# Designing a nanobody against AlkB: eighteen design questions

The target is the alpha-ketoglutarate-dependent dioxygenase AlkB from an Actinomycetota bacterium, possibly one domain of the full protein. AlkB enzymes are best known for repairing alkylation damage in nucleic acids. The binder is a nanobody, a single antibody domain that reaches its target mainly through three loops, CDR1, CDR2 and CDR3.

Target sequence: MLAAQGSLLDSATEPTYDPAFGAATRTDLGRGAWLEVVPGWLAGAETLLDRVLEAAPWAAHERWMYDKVVAEPRLSTRGWSDPPDPVLGMAAVLGRRYELDLSAVSANLYRDGRDSVAWHGDTAGRRVATTVVAILVLGAPRRFLLRPRGGGLAHKMTPAHGDLLVMGGTCQRTWEHAVPKCAAAGVRVALMFREPGVF

Starting nanobody: EVQLVESGGGQVETGGSLRLSCQASGSTFSRKLMAWFRQRPGKEREFVATISSRGRWTTYGSSVKGRFTISRDNAKSTVYLQMNSLKPEDTAVYYCYALYKGKESWGQGTQVTVSS

The predicted pose of the binder on its target:
């Protein structure tokens, strides 16, 4: 590689990701659930953020809550069949590590501190005992909370730009996660990789 | 750390227009996502508009869509907010915002007051 191009490469650094997951730390959450955090898994995250913002079919979505239809407080894709490079390559690497097809790609955009998601497990229209949800964080950091279903102490974390967070095993059935509202927060994207047909 | 300096605020009547500017310091402006936020009296800071680093993607808060336009001039390291058809509800301190490599920067804010 011609190292003399360092300044030019800095202006348009191609996203790269660690296929060896060398920075990974896995936590056994109990009840067959686990969490893996890989700080800095993505290099060149700024370039990917731009590509995702520009290419994603961002939309406001509604959901049924108790007695009314309300707008979800964030923008999202639903299914995203043609994400920008190298997102499908990332999905392939994730699929090898976690031994599942993780090619169902989607994204959420949190525009300010009022954009949020309440406590939930990612549930599908069909029942599955175990699955994997991988989340790549782009942009401003936001609090991510993870608690046992039915109560218990929450894990609190703030994944940064380029960090990977992976929930696996029974996690979507035995735990809940949230991105809470906060007083001041900037723009954050979550790029999600899931098993097709499950979510 | 980048410094962001807003200008162009002031008092204007309902239905009027203002254009805000934000001058950014530093050499990486063309690589920064830029945005405008505002804080209305008694409210939390809220999103107004965002523009991607190359200006090819924008998004707006629902209360300002169709009335406000965000734009940027990378040669001048400046982001703009054209505000048309102003309403008293637009009265707020408007903040310039930059995001680069996960690092957020905020301006000091400029006051916009829309009178009835």
């Amino acid at each position: 590689m011609l190292a003399a191009q360092g300044s030019l490469l800095d202006s348009a650094t191609e996203p790269t990701y660690d296929p060896a997951f060398g920075a990974a730390t896995r936590t056994d959450l109990g009840r067959g659930a686990w969490l893996e955090v890989v700080p800095g898994w993505l290099a060149g995250a700024e370039t990917l953020l731009d590509r995702v913002l520009e290419a994603a079919p961002w939309a406001a979505h509604e959901r049924w809550m108790y007695d009314k239809v309300v707008a979800e407080p964030r923008l999202s894709t639903r299914g995203w069949s043609d994400p920008p490079d190298p997102v499908l390559g990332m999905a392939a690497v994730l699929g090898r590590r976690y031994e599942l097809d993780l090619s169902a790609v989607s994204a959420n955009l949190y525009r300010d501190g009022r954009d949020s998601v309440a406590w939930h497990g990612d549930t599908a229209g069909r029942r599955v005992a175990t699955t994997v949800v991988a989340i790549l964080v782009l942009g401003a950091p936001r609090r991510f909370l993870l608690r046992p279903r039915g109560g218990g102490l929450a894990h609190k974390m703030t994944p940064a730009h380029g960090d990977l967070l992976v929930m696996g095993g029974t996690c979507q059935r035995t735990w809940e996660h949230a991105v809470p509202k906060c007083a001041a927060a900037g723009v954050r994207v979550a790029l999600m990789f899931r098993e097709p047909g499950v979510f | 750390e980048v410094q962001l300096v807003e200008s162009g605020g002031g008092q204007v009547e309902t239905g009027g227009s203002l254009r805000l500017s934000c001058q950014a310091s530093g050499s990486t402006f063309s690589r920064k996502l830029m945005a405008w936020f505002r804080q209305r009296p008694g409210k939390e800071r809220e999103f107004v508009a965002t523009i991607s680093s190359r200006g090819r993607w924008t998004t707006y808060g629902s209360s300002v869509k169709g009335r406000f336009t965000i734009s940027r001039d990378n040669a001048k390291s400046t982001v703009y907010l054209q505000m048309n058809s102003l309403k008293p509800e637009d009265t707020a301190v408007y903040y310039c915002y930059a995001l680069y490599k996960g690092k957020e920067s905020w301006g000091q804010g400029t006051q916009v007051t829309v009178s009835s």

Both chains are numbered sequentially from their first residue. Structures and outcomes alike are computed by a structural model, so the effects described here are likely but have not been measured.

The site on the target combines three surfaces. A helical one carries Glu46, Leu49, Asp50, Leu53 and Glu54, mixing acidic and greasy side chains. Beside it lie Leu109, Arg111, Asp112 and Arg114. Loops supply the rest, notably Gly139, Ala140 and the stretch from Ala184 to Val187. In the starting design, the nanobody's framework also takes part: its Glu46 forms a salt bridge with the target's Arg114, and its Phe47 packs against Arg111 and Asp112.

Each design below is made from the incumbent, the best design so far, which at first is the starting nanobody.

## 1. Positions 59, 99 and 102

What happens with isoleucine in place of Thr59 (CDR2), tryptophan in place of Leu99 and arginine in place of Gly102 (both CDR3)?

Result: The three swaps together are expected to hurt badly, and the incumbent stays. Leu99 packs against the target's Gly139, Ala140 and Val187, while Thr59 and Gly102 make only light contact. The model finds no reliable placement for the new design, so its contacts can't be read. One inference is that the larger side chains at 99 and 102 crowd a close-fitting surface.

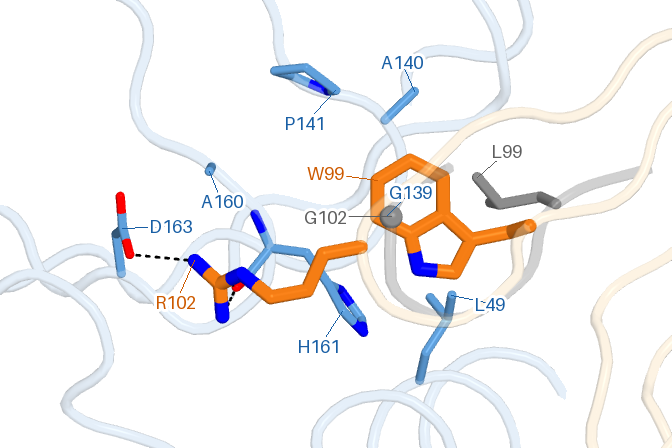
Tryptophan in place of Leu99 and arginine in place of Gly102, near the target's Gly139, Ala140, Pro141 and His161; old side chains are gray, new ones orange and target residues blue. In every panel, a dashed line is a polar contact in that particular model; the text goes by what most predictions agree on, which may be fewer bonds.

## 2. Positions 97 and 102

In CDR3, how does the incumbent take proline in place of Tyr97 and histidine in place of Gly102?

Result: This pair is expected to hurt, and by a large margin, so nothing is carried forward. Tyr97 packs on the target's Gly186, and its side chain hydrogen-bonds to the backbone of Val187. Proline has no group to make that bond, which may contribute. Again no dependable pose emerges, and the two swaps can't be separated.

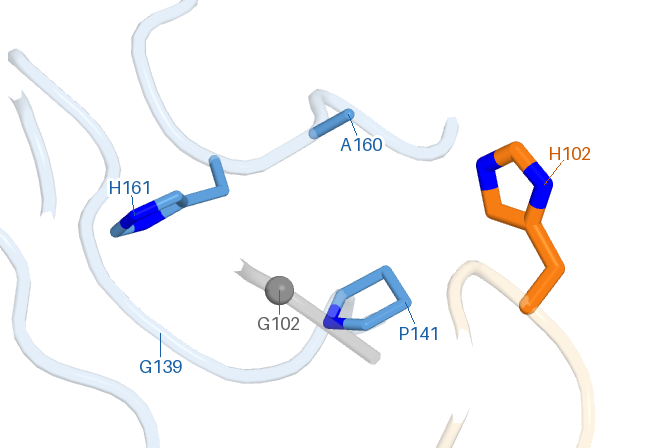
Histidine in place of Gly102, laid onto the earlier design's pose, near the target's Gly139, Pro141, Ala160 and His161.

## 3. Positions 52, 53 and 100

Consider arginine in place of Ser52, methionine in place of Ser53 (both CDR2) and alanine in place of Tyr100 (CDR3). Do they suit the acidic helical surface?

Result: Expect serious harm from this trio; the incumbent is unchanged. Ser52 hydrogen-bonds to the target's Glu54, Ser53 to Asp50, and Tyr100 packs on Glu46. The model can't place the new design with confidence. Alanine probably gives up useful aromatic surface against Glu46, though the other two swaps may matter as much.

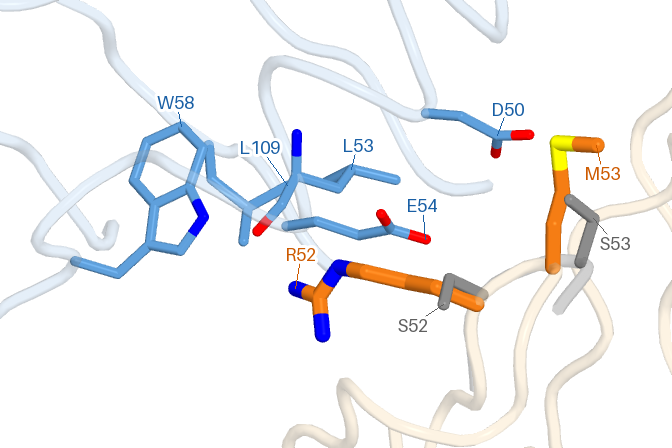
Arginine in place of Ser52 and methionine in place of Ser53, laid onto the earlier design's pose, near the target's Asp50, Leu53, Glu54 and Trp58.

## 4. Positions 33 and 99

Can the incumbent accept arginine in place of Leu33 (CDR1) together with tryptophan in place of Leu99 (CDR3)?

Result: The design is expected to be much worse, and both leucines remain. Each packs on the target's Val187, and Leu99 also covers Gly139 and Ala140. No trustworthy arrangement is predicted for the replacements. A likely reason is that Arg33 brings a charge to a greasy contact, but Trp99 changes too, so the blame can't be assigned.

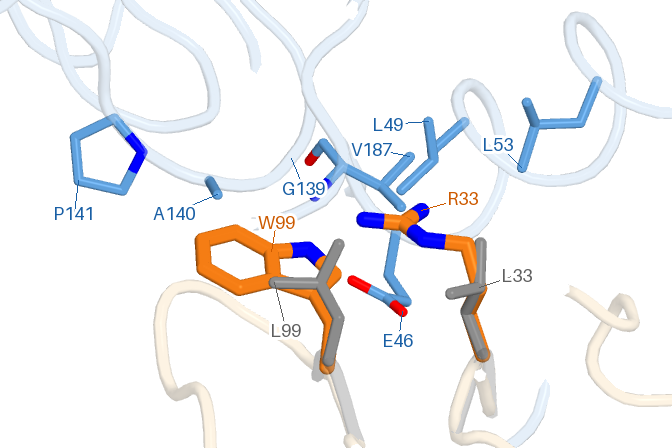
Arginine in place of Leu33 and tryptophan in place of Leu99, laid onto the earlier design's pose, near the target's Leu49, Leu53, Ala140 and Val187.

## 5. Positions 52 and 56

Two CDR2 residues face the target's Glu54. What if alanine stands in place of Ser52 and threonine in place of Arg56?

Result: Together these swaps are expected to hurt a great deal, and the incumbent holds. Ser52 hydrogen-bonds to Glu54, while Arg56 packs on it and forms a salt bridge with it. Alanine's side chain can't hydrogen-bond, which plausibly weakens the hold on Glu54. The new pose is too uncertain to show what replaces these contacts.

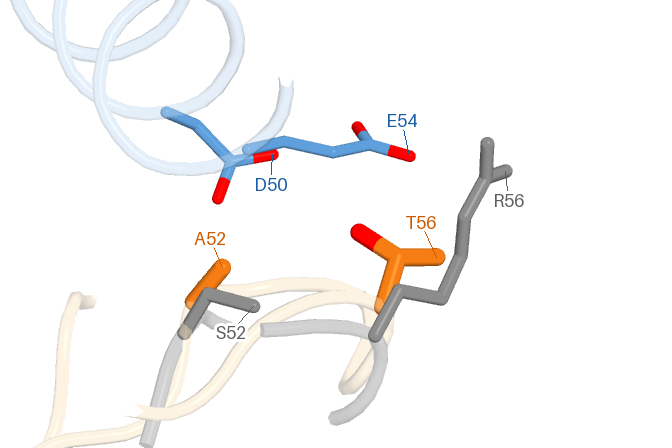
Alanine in place of Ser52 and threonine in place of Arg56, near the target's Asp50 and Glu54.

## 6. Positions 52 and 104

Would lysine in place of Ser52 (CDR2) and aspartate in place of Glu104 (CDR3) keep the grip at both ends of the site?

Result: A large loss is expected, so both original residues stay. Lysine's positive charge looks compatible with the target's Glu54, so charge alone doesn't account for the outcome. At the other end, Glu104 packs on Ala140 and its side chain hydrogen-bonds to the backbone of Gly186. Aspartate is shorter and may not reach as well. With no firm pose, that remains a guess.

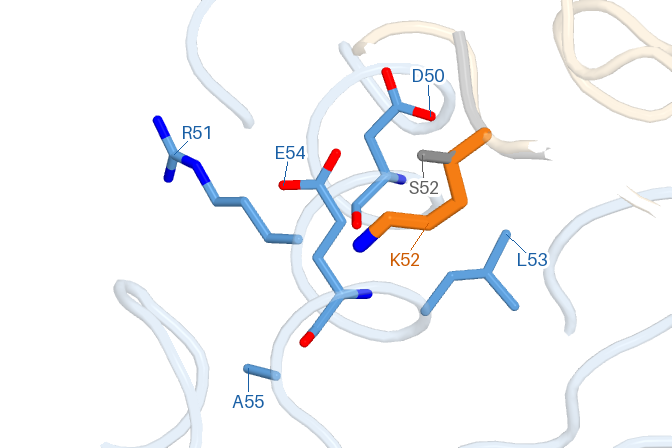
Lysine in place of Ser52, laid onto the earlier design's pose, near the target's Asp50, Leu53 and Glu54.

## 7. Positions 53, 57 and 100

What follows from tryptophan in place of Ser53, leucine in place of Trp57 (both CDR2) and arginine in place of Tyr100 (CDR3)?

Result: The combination is expected to hurt severely, leaving the incumbent as it was. Trp57 has the broadest contact here: it packs on the target's Leu53, Glu54, Trp58 and Leu109, and its side chain hydrogen-bonds to the backbone of Leu53. Leucine is greasy but smaller, and has no group for that bond, a probable part of the cost. The replacements have no clear predicted position.

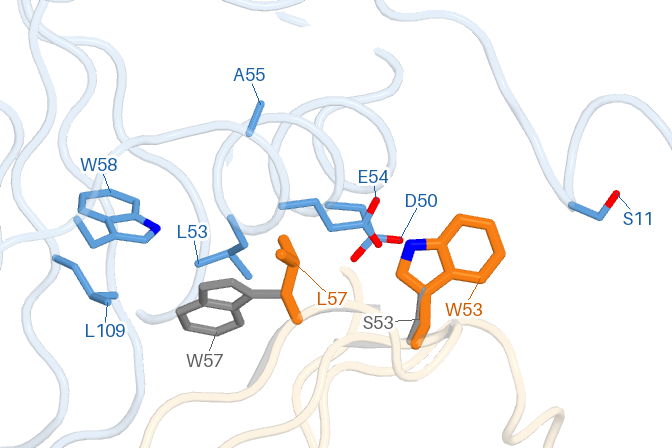
Tryptophan in place of Ser53 and leucine in place of Trp57, laid onto the earlier design's pose, near the target's Asp50, Leu53, Trp58 and Leu109.

## 8. Positions 31 and 97

How does the incumbent fare with leucine in place of Arg31 (CDR1) and aspartate in place of Tyr97 (CDR3)?

Result: Poorly; the two swaps are expected to do major harm and are dropped. Arg31 packs on the target's Asp10 and Ser11, and Tyr97 meets Gly186 and Val187. Leucine removes a positive charge near acidic Asp10, which may matter. The model offers no settled pose, and either swap could be responsible.

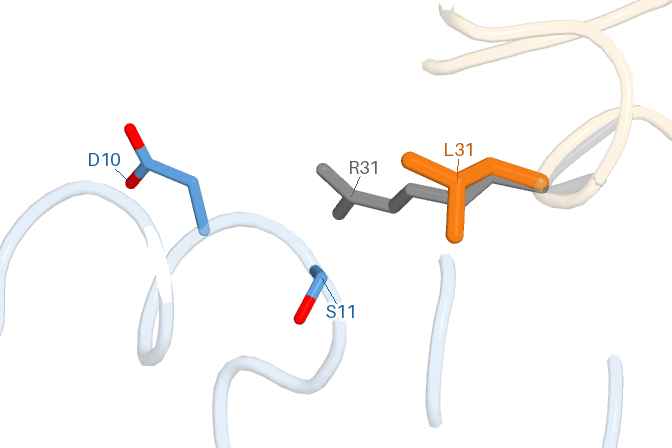
Leucine in place of Arg31, laid onto the earlier design's pose, near the target's Asp10 and Ser11.

## 9. Positions 33, 56 and 97

Now glutamate in place of Leu33 (CDR1), glycine in place of Arg56 (CDR2) and lysine in place of Tyr97 (CDR3): can charge be moved around the site this way?

Result: These changes are expected to hurt heavily, and none is kept. Leu33 and Tyr97 both meet the target's Val187, while Arg56 pairs with Glu54. Two of the swaps place charges beside greasy Val187, an unfavorable match by inference. No stable placement is predicted, and the effect of losing Arg56 can't be isolated.

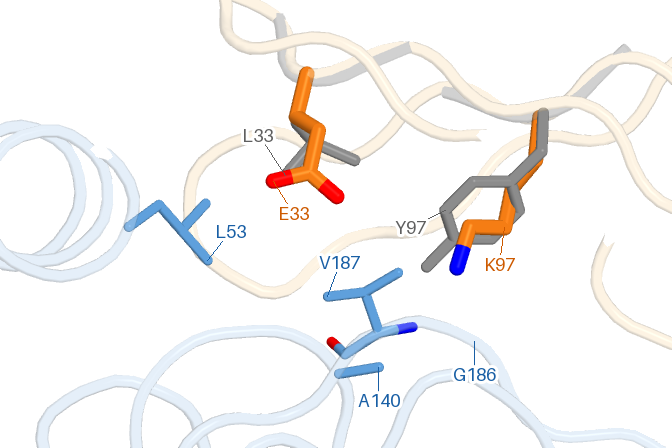
Glutamate in place of Leu33 and lysine in place of Tyr97, laid onto the earlier design's pose, near the target's Leu53, Ala140, Gly186 and Val187.

## 10. Positions 53 and 56

In CDR2, what do valine in place of Ser53 and leucine in place of Arg56 do as a pair?

Result: They are expected neither to help nor to hurt noticeably, and the incumbent is kept. Here the pose is readable. Ser53's hydrogen bond to the target's Asp50 gives way to one from Val53's backbone, with packing on the same residue. Leu56 still packs on Glu54 but loses the salt bridge, and Leu99 loses its contact with Val187. The retained contacts probably offset much of what is lost.

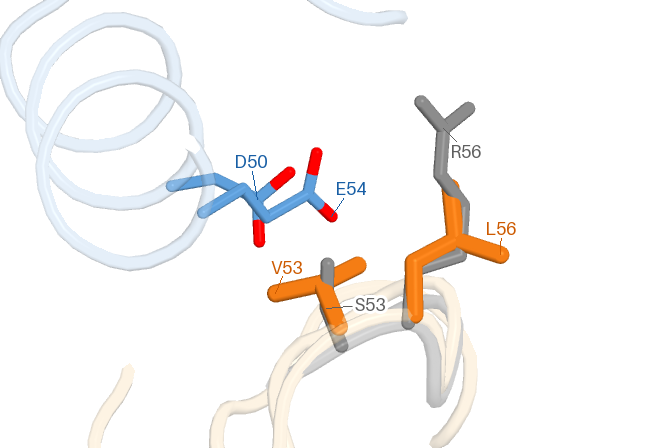
Valine in place of Ser53 and leucine in place of Arg56, near the target's Asp50 and Glu54.

## 11. Positions 31, 52 and 56

Next come leucine in place of Arg31 (CDR1), with histidine in place of Ser52 and threonine in place of Arg56 (both CDR2). Does the acidic side of the site tolerate all three?

Result: The set is expected to be strongly harmful, and the incumbent survives intact. Arg31 lies against the target's Asp10 and Ser11; Ser52 and Arg56 both engage Glu54. Two positive charges near acidic residues disappear at once, a reasonable but unproven explanation. The predicted pose is too unsure to reveal any compensating contact.

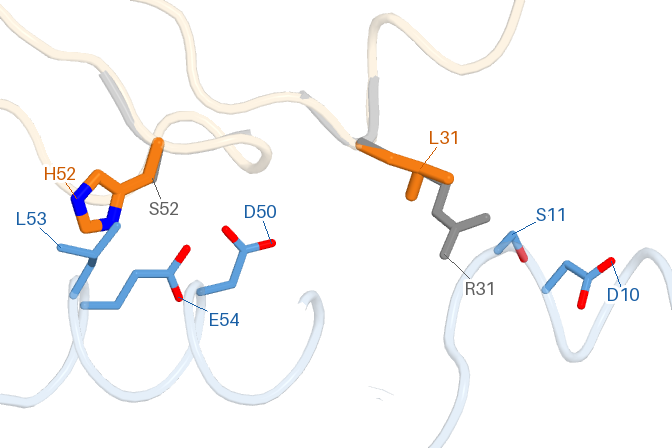
Leucine in place of Arg31 and histidine in place of Ser52, laid onto the earlier design's pose, near the target's Asp10, Asp50 and Glu54.

## 12. Positions 56, 97 and 100

What is the effect of glutamate in place of Arg56 (CDR2), with phenylalanine in place of both Tyr97 and Tyr100 (CDR3)?

Result: Great harm is expected from the three together, so the incumbent doesn't change. Arg56 forms a salt bridge with the target's Glu54; a glutamate there would set like charges against each other, which probably counts against the design. The phenylalanines keep the rings but drop the hydroxyls, including the one available at 97 for bonding to the Val187 backbone. Their separate effects are hidden, as no confident placement results.

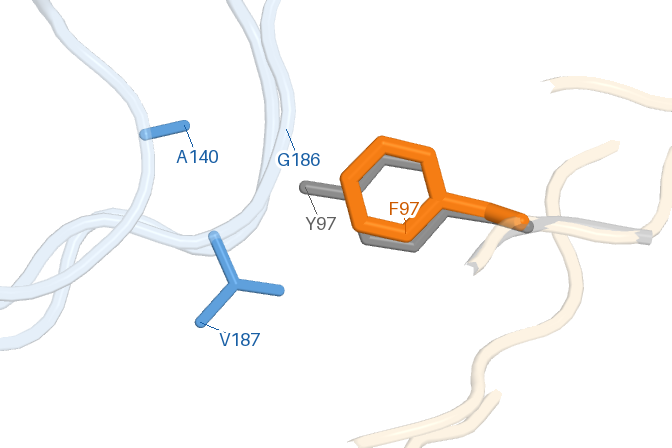
Phenylalanine in place of Tyr97, laid onto the earlier design's pose, near the target's Ala140, Gly186 and Val187.

## 13. Positions 54 and 104

Two conservative swaps: lysine in place of Arg54 (CDR2) and glutamine in place of Glu104 (CDR3). Is there anything to gain?

Result: Yes, the pair is expected to help, and this design becomes the incumbent. Lys54 keeps the positive charge and the same light touch on the target's Glu54. Gln104 still packs on Ala140, and its side chain still hydrogen-bonds to the backbone of Gly186. Since the listed contacts are the same, they don't explain the gain, nor show which swap provides it.

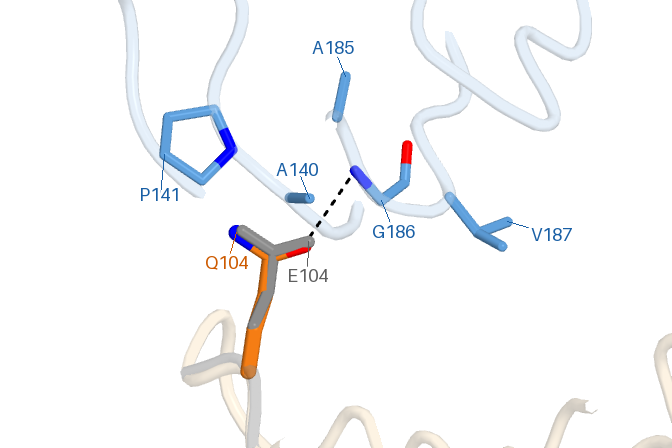
Glutamine in place of Glu104, near the target's Ala140, Ala185, Gly186 and Val187.

## 14. Positions 57, 101 and 104

With Lys54 and Gln104 now in place, what about tyrosine in place of Trp57 (CDR2), asparagine in place of Lys101 and glutamate in place of Gln104 (both CDR3)?

Result: The three are expected to hurt markedly, and the incumbent keeps its own residues. Tyr57 still packs on the target's Leu53, Glu54 and Trp58, but loses contact with Leu109 and the hydrogen bond to Leu53's backbone. Asn101 retains its backbone hydrogen bond to Glu46, and Glu104 retains both contacts of Gln104. The visible losses therefore sit at position 57, where tyrosine's smaller ring system may cover less, though the other swaps aren't cleared.

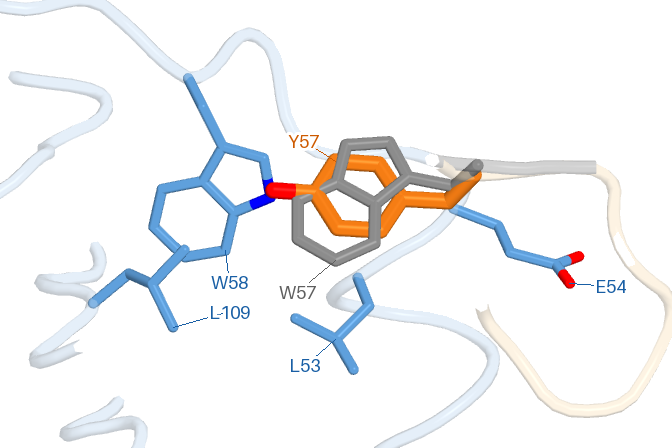
Tyrosine in place of Trp57, near the target's Leu53, Glu54, Trp58 and Leu109.

## 15. Positions 33, 52 and 97

Can methionine in place of Leu33 (CDR1), alanine in place of Ser52 (CDR2) and methionine in place of Tyr97 (CDR3) work together?

Result: A steep decline is expected, and the incumbent stands. Met33 remains greasy, so polarity doesn't explain a problem there. Alanine again removes the side-chain group that lets Ser52 hydrogen-bond to the target's Glu54, a plausible contributor. Tyr97's links to Gly186 and Val187 are also put at risk, but the unsettled pose doesn't show their fate.

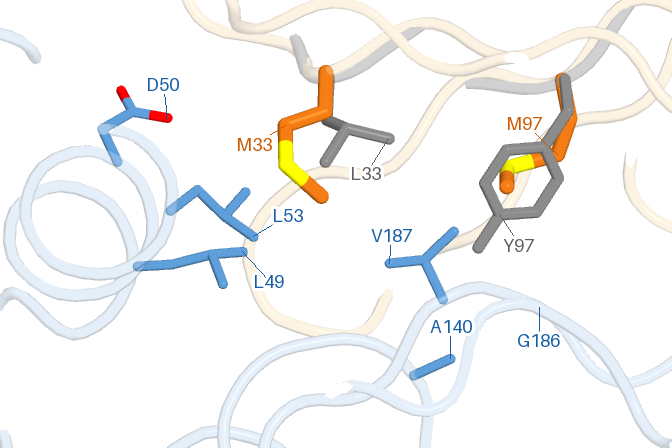
Methionine in place of both Leu33 and Tyr97, laid onto the earlier design's pose, near the target's Leu49, Leu53, Gly186 and Val187.

## 16. Positions 33 and 102

Suppose tyrosine takes the place of Leu33 (CDR1) and glutamine the place of Gly102 (CDR3). Does the site have room?

Result: The swaps are expected to hurt substantially, and neither is retained. Leu33 packs on the target's Val187; Gly102 only grazes Glu46, Gly139, Pro141 and His161. Both replacements are bulkier, so crowding is a fair inference. The model doesn't commit to a pose that could confirm it.

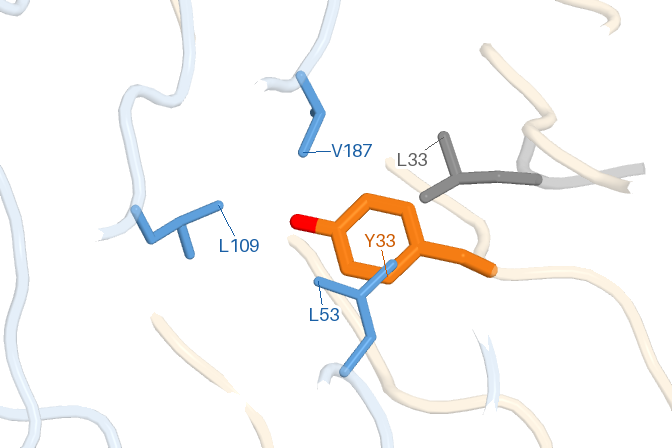
Tyrosine in place of Leu33, near the target's Leu53, Leu109 and Val187.

## 17. Positions 59, 100 and 104

What becomes of the incumbent with phenylalanine in place of Thr59 (CDR2), arginine in place of Tyr100 and methionine in place of Gln104 (both CDR3)?

Result: It is expected to suffer badly, so all three swaps are discarded. Thr59 makes only a light contact with the target's Leu75, and Tyr100 packs on Glu46. Gln104's side chain hydrogen-bonds to the backbone of Gly186, which methionine is poorly equipped to do; that may be part of the cost. No reliable new contacts are available to divide it further.

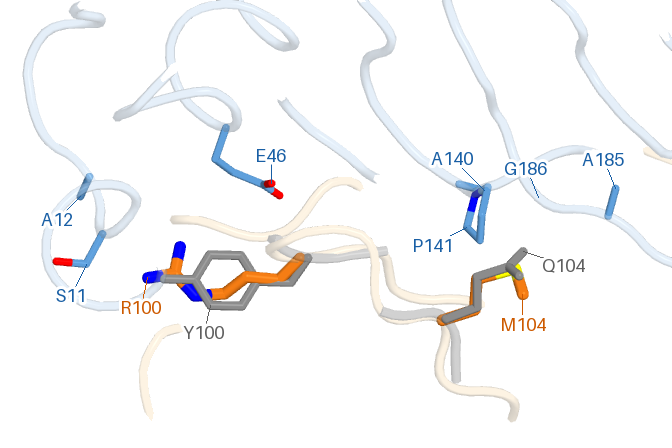
Arginine in place of Tyr100 and methionine in place of Gln104, near the target's Glu46, Ala140, Ala185 and Gly186.

## 18. Positions 33, 97 and 100

What do isoleucine in place of Leu33 (CDR1), alanine in place of Tyr97 and phenylalanine in place of Tyr100 (both CDR3) achieve together?

Result: They are expected to help, and the design replaces the incumbent. Ile33 leaves the target's Val187 and packs on Leu49 and Leu53, a greasy match that may favor the change. Ala97 has no steady contact, while Phe100 still packs on Glu46. Elsewhere, the nanobody's Phe37, Arg45 and Trp106 gain packing on Ala184. In exchange, Arg31 loses Asp10, Phe47 loses its backbone hydrogen bond to Asp112, and Gln104 loses Ala140. The gain belongs to the trio, not to any one swap.

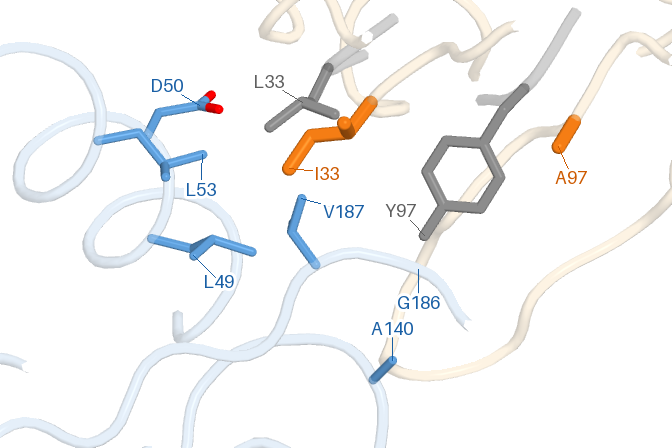
Isoleucine in place of Leu33 and alanine in place of Tyr97, near the target's Leu49, Leu53, Gly186 and Val187.

## The overall best design

The design from question 18 is the overall best. It differs from the starting nanobody by Ile33, Lys54, Ala97, Phe100 and Gln104, and is predicted to be far better, with a confidently modelled interface.

Best sequence: EVQLVESGGGQVETGGSLRLSCQASGSTFSRKIMAWFRQRPGKEREFVATISSKGRWTTYGSSVKGRFTISRDNAKSTVYLQMNSLKPEDTAVYYCAALFKGKQSWGQGTQVTVSS

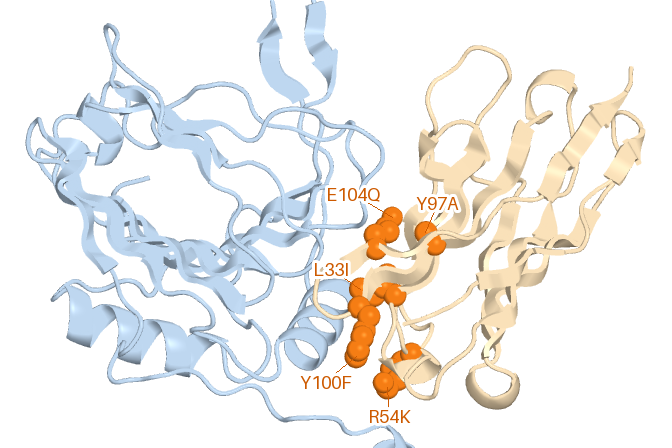
The whole final complex, with the target in pale blue, the binder in pale orange and the side chains that differ from the start as orange spheres.

## What this target wants from a binder

The predictions favor a broad greasy and aromatic contact, edged with polar groups that suit the acidic helical surface. Trp57 is central, covering the target's Leu53, Glu54, Trp58 and Leu109; designs with leucine or tyrosine there fare much worse, always alongside other swaps. Position 33 favors a compact greasy residue: isoleucine appears in the best design, whereas arginine, glutamate, methionine and tyrosine appear only in poor ones. Leu99 fits Gly139, Ala140 and Val187, and both designs with tryptophan there do badly.

Toward the acidic residues, Ser52 is worth keeping for Glu54, since every design replacing it falls sharply. Ser53 and Arg56 look more forgiving, because valine and leucine there together cost little. Glutamate at 56 is best avoided on charge grounds. At 100, an aromatic ring suits Glu46, and phenylalanine can serve, although one design containing it fails. At 104, glutamine keeps the useful bond to Gly186's backbone; aspartate and methionine occur only in poor designs.

Tyr97 seems dispensable in the right company, as alanine is accepted in the best design, but proline, aspartate, lysine, phenylalanine and methionine all appear in failing combinations. Gly102 is best left small. The framework residues Glu46 and Phe47 keep contacts with Arg114 and Asp112, so they merit preserving, though no swap tests them. Because nearly every design changes several residues at once, these preferences are guides to the next choice, not verdicts on single residues.